An antibody against this site on the HPt domain-containing protein from Acidobacteriota faces mixed chemistry. The mostly helical surface sets leucines and a methionine, which favor burial, among charged and polar groups that need either water or a bonding partner.

Target sequence: MAGLLPVLDPRPLQDLLDMGAEPGLVQELIGLLKEDVPPRILTLEKALGAADEGLSVQEAHQLKGATANLGLQRFADLAGRIEEGAREGRWEEARELVEALPAAYSEALAALLAAFPES

Starting antibody Fv: VH: EVQLVQSGAEVKKPGASVKVSCKASGYTFTHYFMHWVRQAPGQGLEWIGGIFPKRQSSYYRRKFQGRVTMTADTSTSTVYMELSSLRSEDTAVYYCARGGDFTEGLFRYFDYWGQGTLVTVSS VL: DVQVTQSPSSLSASVGDRVTITCRSSQSISEDDDYYTYSWYLHKPGKAPQLLIYDDTYRASGVPDRFSGSGSGTDFTLTISSLQPEDFATYYCLQQILLLPTFGQGTKVEIK

Here is the predicted structure of the unmutated complex.
């Protein structure tokens, strides 16, 4: 039920700041997200289209891990469901889910920038 | 091959400071968090804090806030942890440990560890 | 603050036994919250800790398949399906919640 999860739980990044991290670290992490996630979604789409289990599981797992750390619960849940589907051979389900990833990414990025604006 | 090599053992008196180094090799140093974990005699593992070397951005468990400083030197791929106002209960083996980069589960696990540095605080 | 408790604190077992170590959080964790993860470490005296299991169920490179991770909610389990002599060690779970890693207190496994 990806739509029931918040797009962003700000507590992970806020806790990092409260522990003493400079605000620029958050902007650096957002920059890394912007460099990594879009090309990885494209790779995952191709792997799912080819029913390549190894690559599909690997790419979905990495998308889940990267976004879960940042509190991006909705995106991470979707990536985790794609990973599970690929691992279990549920290719039609996984292909339908991955079509939602670009929009989920745009929503996640907008929420991050709203919660942690550049100063 | 990823390697983390720490500085040698230290003996300190209460109230002093200690600075332990951790030199990294075999990976892109600036893309990974480095963490510090300690184990006092007869105790379990205790996370102290971490640093992102590219930004020199560090964060610490509350219990150590104000006594610990972590820095990184990207030109030598070395992280330092300095612990001040030492007490006898700070006697421990101190480990550096590599966290994941952004794409490998930031903060989710510690995949490579240094050999450990014994710090002894005694009168 | 989150407390992470391992059970048992120590155990003795024979080679070939199935060993189970449980890690429990004081904070309730929903399976639908994908940002909570567990990892497990093996620690022998005089050596650095070694990663065994990450992201709940994944074995680290070079870790034998007799080690497995499972669980949900507040409870997470490391299982050693057939204990070997080299498995004498202290085992730690690590729970990561809200980017704050917390180790369990450890479980010492002794082989008879």
């Amino acid at each position: 039920m990806a739509g029931l999860l918040p797009v962003l739980d700000p507590r992970p990044l806020q806790d990092l700041l409260d522990m003493g991290a400079e605000p620029g670290l958050v902007q650096e992490l957002i920059g890394l997200l912007k460099e990594d996630v879009p090309p990885r979604i494209l790779t995952l789409e191709k792997a799912l289209g080819a029913a390549d289990e190894g690559l599909s599981v690997q790419e979905a797992h990495q998308l889940k891990g990267a976004t879960a750390n940042l509190g991006l619960q909705r995106f991470a849940d979707l990536a985790g469901r794609i990973e599970e589907g690929a691992r279990e051979g549920r290719w039609e389900e996984a292909r339908e889910l991955v079509e939602a990833l670009p929009a989920a990414y745009s929503e996640a990025l907008a929420a991050l920038l709203a919660a942690f604006p550049e100063s | 091959e990823v390697q983390l090599v720490q500085s040698g053992a230290e003996v300190k008196k209460p109230g002093a400071s200690v600075k332990v180094s951790c030199k990294a090799s075999g990976y892109t140093f600036t893309h990974y968090f480095m963490h510090w974990v300690r184990q006092a005699p007869g105790q379990g593992l205790e996370w102290i804090g971490g640093i992102f070397p590219k930004r020199q951005s560090s964060y610490y468990r509350r219990k150590f806030q104000g006594r610990v400083t972590m820095t990184a030197d990207t030109s030598t791929s070395t992280v330092y942890m300095e612990l001040s106002s030492l007490r006898s209960e700070d006697t421990a083996v101190y480990y550096c440990a590599r966290g994941g980069d952004f794409t490998e589960g930031l903060f989710r696990y510690f995949d490579y560890w240094g050999q450990g540095t014994l710090v002894t605080v005694s009168s | 603050d989150v407390q992470v408790t391992q059970s048992p604190s120590s155990l003795s077992a024979s080679v070939g036994d199935r060993v189970t170590i449980t890690c429990r959080s004081s904070q309730s964790i929903s399976e639908d919250d994908d940002y909570y993860t567990y990892s497990w470490y093996l620690h022998k005296p005089g050596k650095a800790p070694q990663l065994l299991i990450y992201d709940d169920t994944y074995r680290a490179s070079g870790v034998p398949d007799r080690f497995s991770g499972s669980g949900s909610g507040t409870d997470f389990t490391l299982t050693i399906s057939s204990l070997q002599p080299e498995d004498f060690a202290t085992y730690y779970c690590l729970q990561q919640i809200l980017l704050l890693p917390t180790f369990g207190q450890g479980t010492k496994v002794e082989i008879k």

All structures and binding effects here are computed by a model rather than measured. Numbering is sequential along each chain. Each step is compared with the baseline, the best design so far.

## Step 1: Heavy-chain S57V

Q: What does heavy-chain S57V do in CDR-H2?

A: It scores level with the baseline and is not kept. Valine rests against target L25 just as serine does, while heavy-chain R55 loses contact with target G24. The greasier side chain finds no new partner.

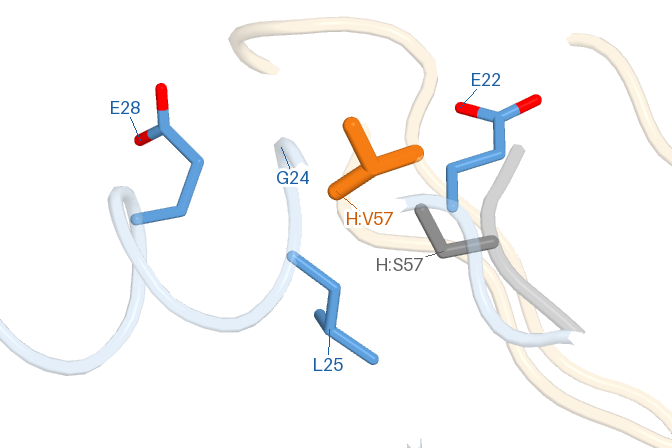
Heavy-chain S57V near target E22, G24, L25 and E28, with the old side chain gray, the new one orange and target residues blue. Dashes in these pictures mark polar contacts in a single prediction; a bond that most other predictions lack is treated as absent in the text.

## Step 2: Heavy-chain S57T

Q: What about threonine instead, heavy-chain S57T?

A: The predicted effect is negative, so serine stays. Contact with target L25 persists, and others appear, including heavy-chain F107 against target L29. These contacts do not explain the decline.

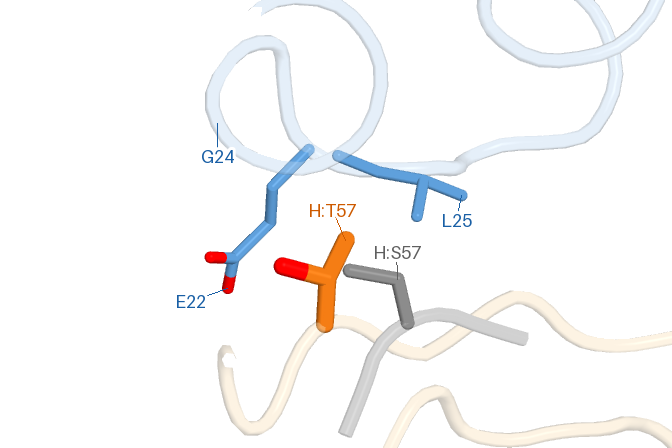
Heavy-chain S57T beside target E22, G24 and L25.

## Step 3: Heavy-chain L106M

Q: How does heavy-chain L106M fare in CDR-H3?

A: It scores above the baseline and is carried forward. Leucine lies against target N69, whereas methionine has no steady partner. Its flexible, unbranched side chain may help the loop settle, but the contacts offer no clear reason.

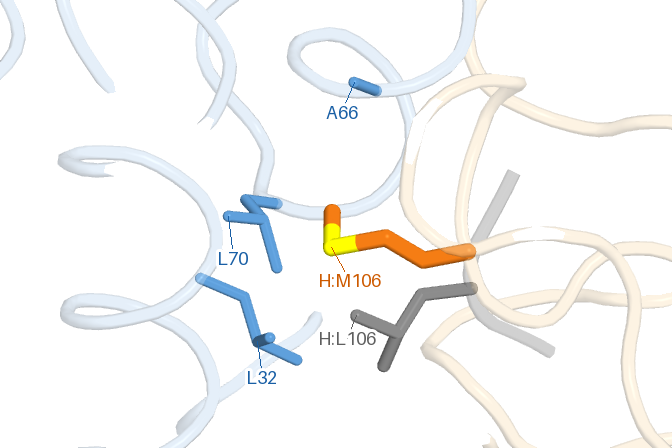
Heavy-chain L106M near target L32, A66 and L70, with the old binder overlaid on the new pose.

## Step 4: Heavy-chain S58T

Q: What follows from adding a methyl group in CDR-H2 with heavy-chain S58T?

A: The design scores below the baseline and is dropped. Serine grazes target A21, and threonine adds only faint contact with target E22 and L25. A branched side chain may fit this spot less comfortably.

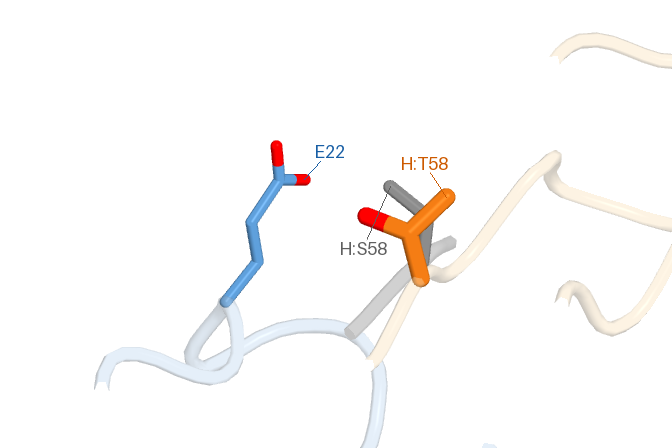
Heavy-chain S58T beside target E22.

## Step 5: Heavy-chain R108S, light-chain Y35Q and Y58Q

Q: What happens when heavy-chain R108S in CDR-H3 joins light-chain Y35Q in CDR-L1 and Y58Q in CDR-L2?

A: The predicted effect is strongly negative, and none is kept. Heavy-chain 108 loses its hydrogen bond to the backbone of target G65. Light-chain 35 loses its bond to target Q73, and light-chain 58 its bonds to target E83 and R87, along with packing against target H61. The replacements are polar but perhaps too short. The pose also shifts, and no single edit can be blamed.

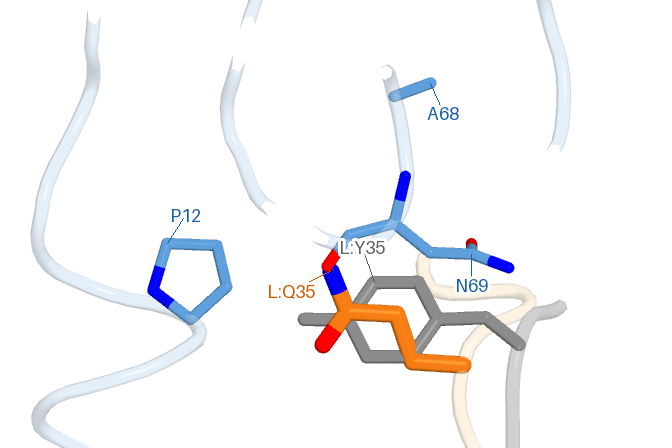
Light-chain Y35Q near target P12, A68 and N69, with the old binder overlaid on the new pose.

## Step 6: Heavy-chain F33L

Q: What does heavy-chain F33L do in CDR-H1?

A: It scores below the baseline, so phenylalanine stays. The ring sits against target L25, while leucine makes no lasting contact. Though hydrophobic, it probably lacks the reach.

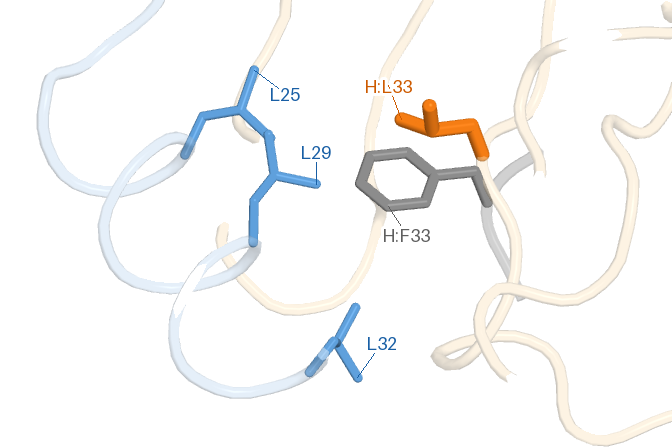
Heavy-chain F33L with target L25, L29 and L32.

## Step 7: Heavy-chain F33M

Q: And a more flexible replacement, heavy-chain F33M?

A: Again the predicted effect is negative, and the edit is discarded. Contact with target L25 disappears, as does the bond from light-chain Y58 to target E83. Both replacements suggest that this leucine-rich patch suits a broad, rigid ring.

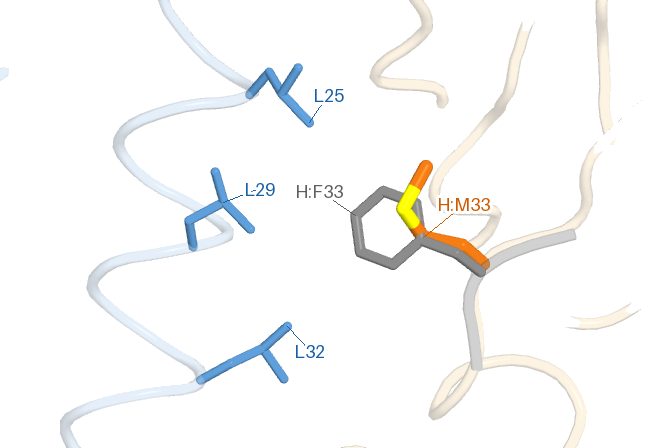
Heavy-chain F33M with target L25, L29 and L32.

## Step 8: Heavy-chain G105F

Q: What comes of adding a ring to CDR-H3 with heavy-chain G105F?

A: The predicted effect is neutral, and glycine remains. Where glycine only brushes target N69, phenylalanine meets target L32, L33, D36 and A66. The extra packing may be offset by lost backbone freedom or by covering a charged aspartate.

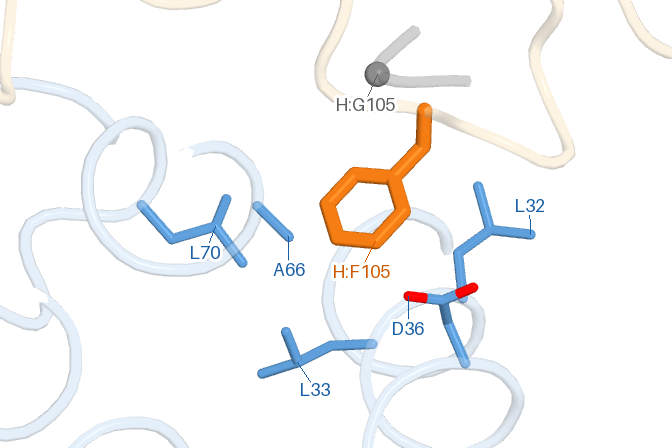
Heavy-chain G105F near target L32, L33, D36 and A66, with the old binder overlaid on the new pose.

## Step 9: Heavy-chain S58I

Q: Back in CDR-H2, how does heavy-chain S58I fare?

A: It scores below the baseline and is set aside. Isoleucine trades a light touch on target A21 for packing against target E22. Some contacts form elsewhere, but heavy-chain R108 loses its bond to target G65. Like threonine, isoleucine branches next to the backbone, which may be the shared problem.

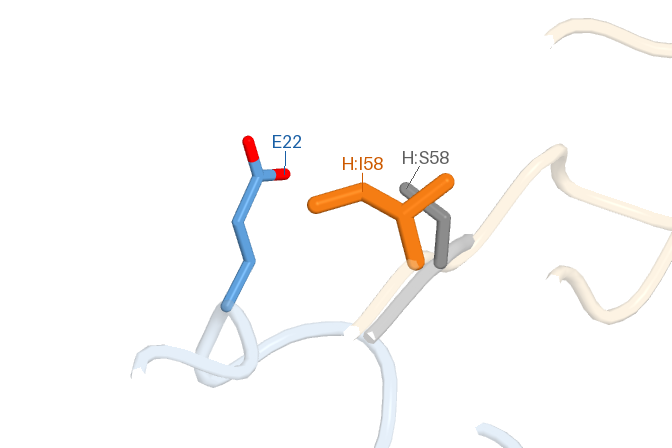
Heavy-chain S58I beside target E22.

## Step 10: Light-chain L99Y

Q: What does light-chain L99Y do in CDR-L3?

A: The prediction hardly moves, so leucine stays. Tyrosine exchanges contact with target L16 for target P12 and N69, while the bond from heavy-chain R108 to target G65 is lost. Gains and losses may cancel.

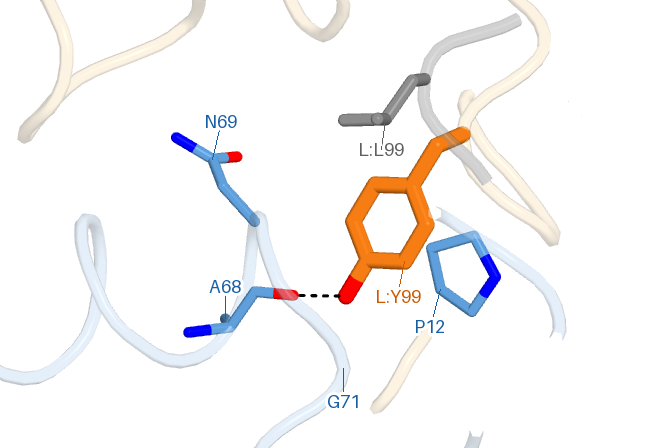
Light-chain L99Y near target P12, A68, N69 and G71, with the old binder overlaid on the new pose.

## Step 11: Light-chain L99W

Q: What about a larger ring, light-chain L99W?

A: This also scores level with the baseline and is not kept. Tryptophan retains contact with target L16, reaches target P12 and L29, and hydrogen-bonds to the P12 backbone. Why these additions bring no predicted gain is unclear.

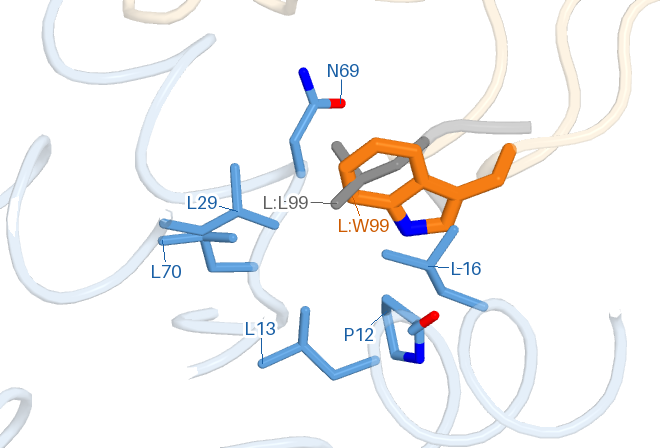
Light-chain L99W among target P12, L16, L29 and N69.

## Step 12: Heavy-chain T103L, light-chain Y35L and D55Y

Q: How does heavy-chain T103L in CDR-H3 combine with light-chain Y35L in CDR-L1 and D55Y in CDR-L2?

A: Together they score far below the baseline and are dropped. Heavy-chain L103 presses on target D36, R40 and A66, where threonine made little contact. Light-chain 35 and 55 lose their hydrogen bonds to target Q73 and H61 respectively, and heavy-chain R108 loses its bond to target G65. Covering polar groups while removing their partners is a plausible cost, though the edits cannot be separated.

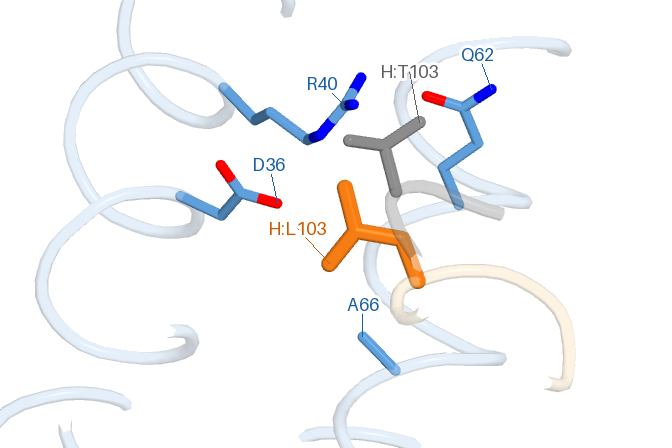
Heavy-chain T103L near target D36, R40, Q62 and A66, with the old binder overlaid on the new pose.

## Step 13: Heavy-chain T103R

Q: What does introducing a charge with heavy-chain T103R do?

A: Its predicted effect is neutral, leaving the baseline unchanged. Like threonine, arginine only skims target D36 and R40. No steady salt bridge forms, perhaps because target R40 counters the aspartate's attraction.

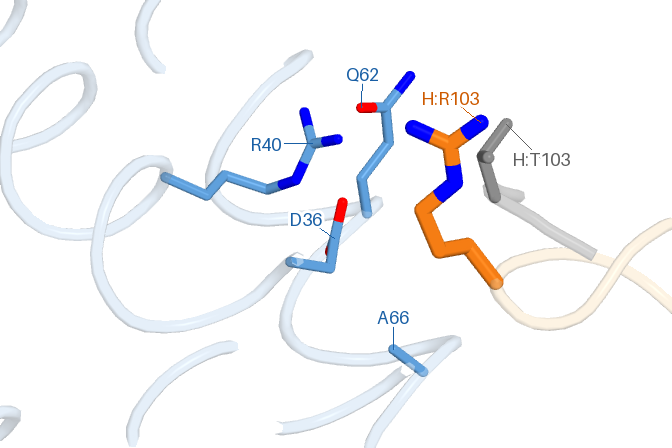
Heavy-chain T103R near target D36 and R40, with the old binder overlaid on the new pose.

## Step 14: Light-chain I97Y

Q: How does light-chain I97Y fare in CDR-L3?

A: The predicted effect is positive, and the edit joins the baseline. Isoleucine has no steady partner, and tyrosine merely grazes target R11. Elsewhere, heavy-chain F102 gains contact with target L29, and light-chain L99 with target N69, so the benefit may be indirect.

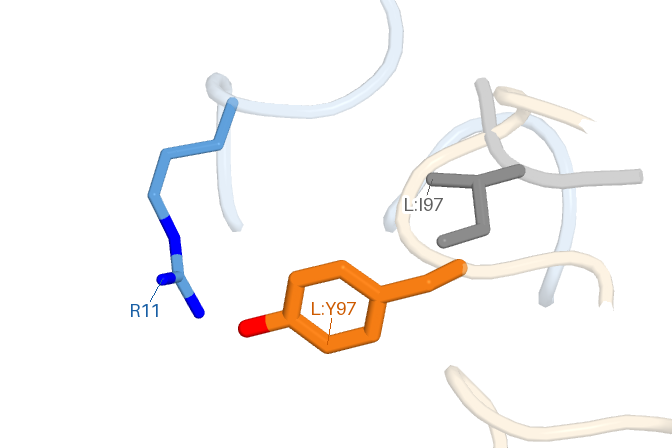
Light-chain I97Y beside target R11.

## Step 15: Heavy-chain M106F, light-chain D34H and Y35S

Q: What happens when heavy-chain M106F in CDR-H3 accompanies light-chain D34H and Y35S in CDR-L1?

A: The combination scores above the baseline and replaces it. Heavy-chain M106 by now contacts target L29 and N69, and phenylalanine does the same. Unlike the unengaged aspartate, light-chain H34 lies against target A76 and D77, hydrogen-bonds to D77, and makes a backbone hydrogen bond with target Q73.

Light-chain S35 gives up tyrosine's contacts with target D9 and P12 but still bonds to target Q73, which light-chain D33 now also engages. This polar network may explain the gain, though no edit can be credited alone.

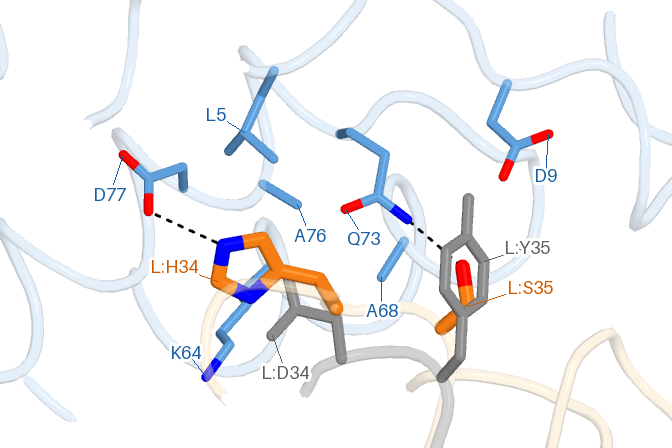
Light-chain Y35S and D34H with target D9, Q73, A76 and D77.

## Step 16: Heavy-chain T103S

Q: What does removing a methyl group with heavy-chain T103S do?

A: The design scores about even with the baseline, so threonine stays. Both residues make only glancing contact with target D36, R40, Q62 and A66, suggesting that the methyl matters little.

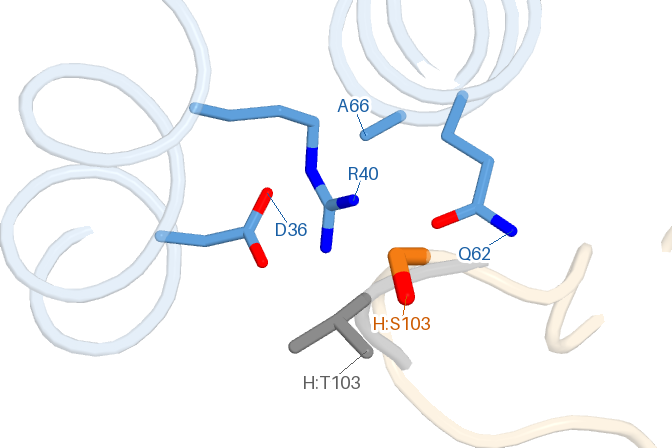
Heavy-chain T103S with target D36, R40, Q62 and A66.

## The resulting design

The best design comes from step 15 and scores far above the start, with a confidently predicted interface. It carries heavy-chain L106F, reached through methionine, and light-chain D34H, Y35S and I97Y.

Final sequence: VH: EVQLVQSGAEVKKPGASVKVSCKASGYTFTHYFMHWVRQAPGQGLEWIGGIFPKRQSSYYRRKFQGRVTMTADTSTSTVYMELSSLRSEDTAVYYCARGGDFTEGFFRYFDYWGQGTLVTVSS VL: DVQVTQSPSSLSASVGDRVTITCRSSQSISEDDHSYTYSWYLHKPGKAPQLLIYDDTYRASGVPDRFSGSGSGTDFTLTISSLQPEDFATYYCLQQYLLLPTFGQGTKVEIK

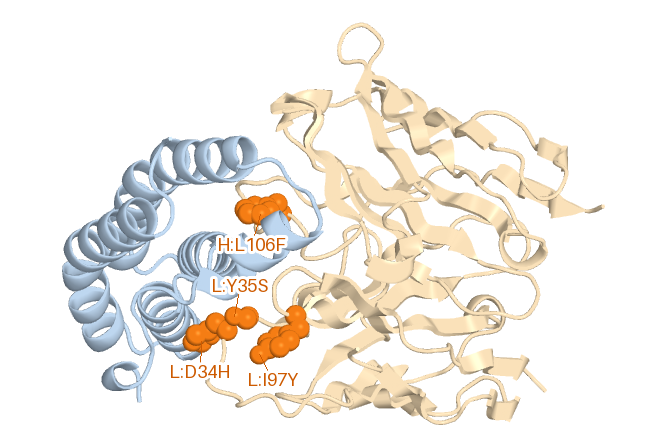
The final complex, with the target pale blue, the binder pale orange and side chains that differ from the start as orange spheres.

## What this target wants

The predictions favor aromatic rings over the target's leucines. Heavy-chain F33, F52, F102, F106 and F107 together cover target L16, L25, L29, L32 and L33. The evidence is most direct for heavy-chain F33, where neither leucine nor methionine does as well.

Around that patch, they favor well-placed polar partners: heavy-chain K54 for target E28, heavy-chain R108 for target G65 and N69, light-chain D55 and Y58 for target H61, E83 and R87, and light-chain D33, H34 and S35 for target Q73 and D77. These preferences rest on modelled contacts and combined edits. At light-chain 35, a hydroxyl that reaches target Q73 may matter more than a ring. Tyrosine is favored at light-chain 97 despite little direct contact.

The predictions argue against threonine at heavy-chain 57, branching at heavy-chain 58, and stripping away several hydrogen bonds at once. Extra bulk at heavy-chain 105 or light-chain 99 is tolerated but brings no predicted gain, so more contact alone is a poor guide here.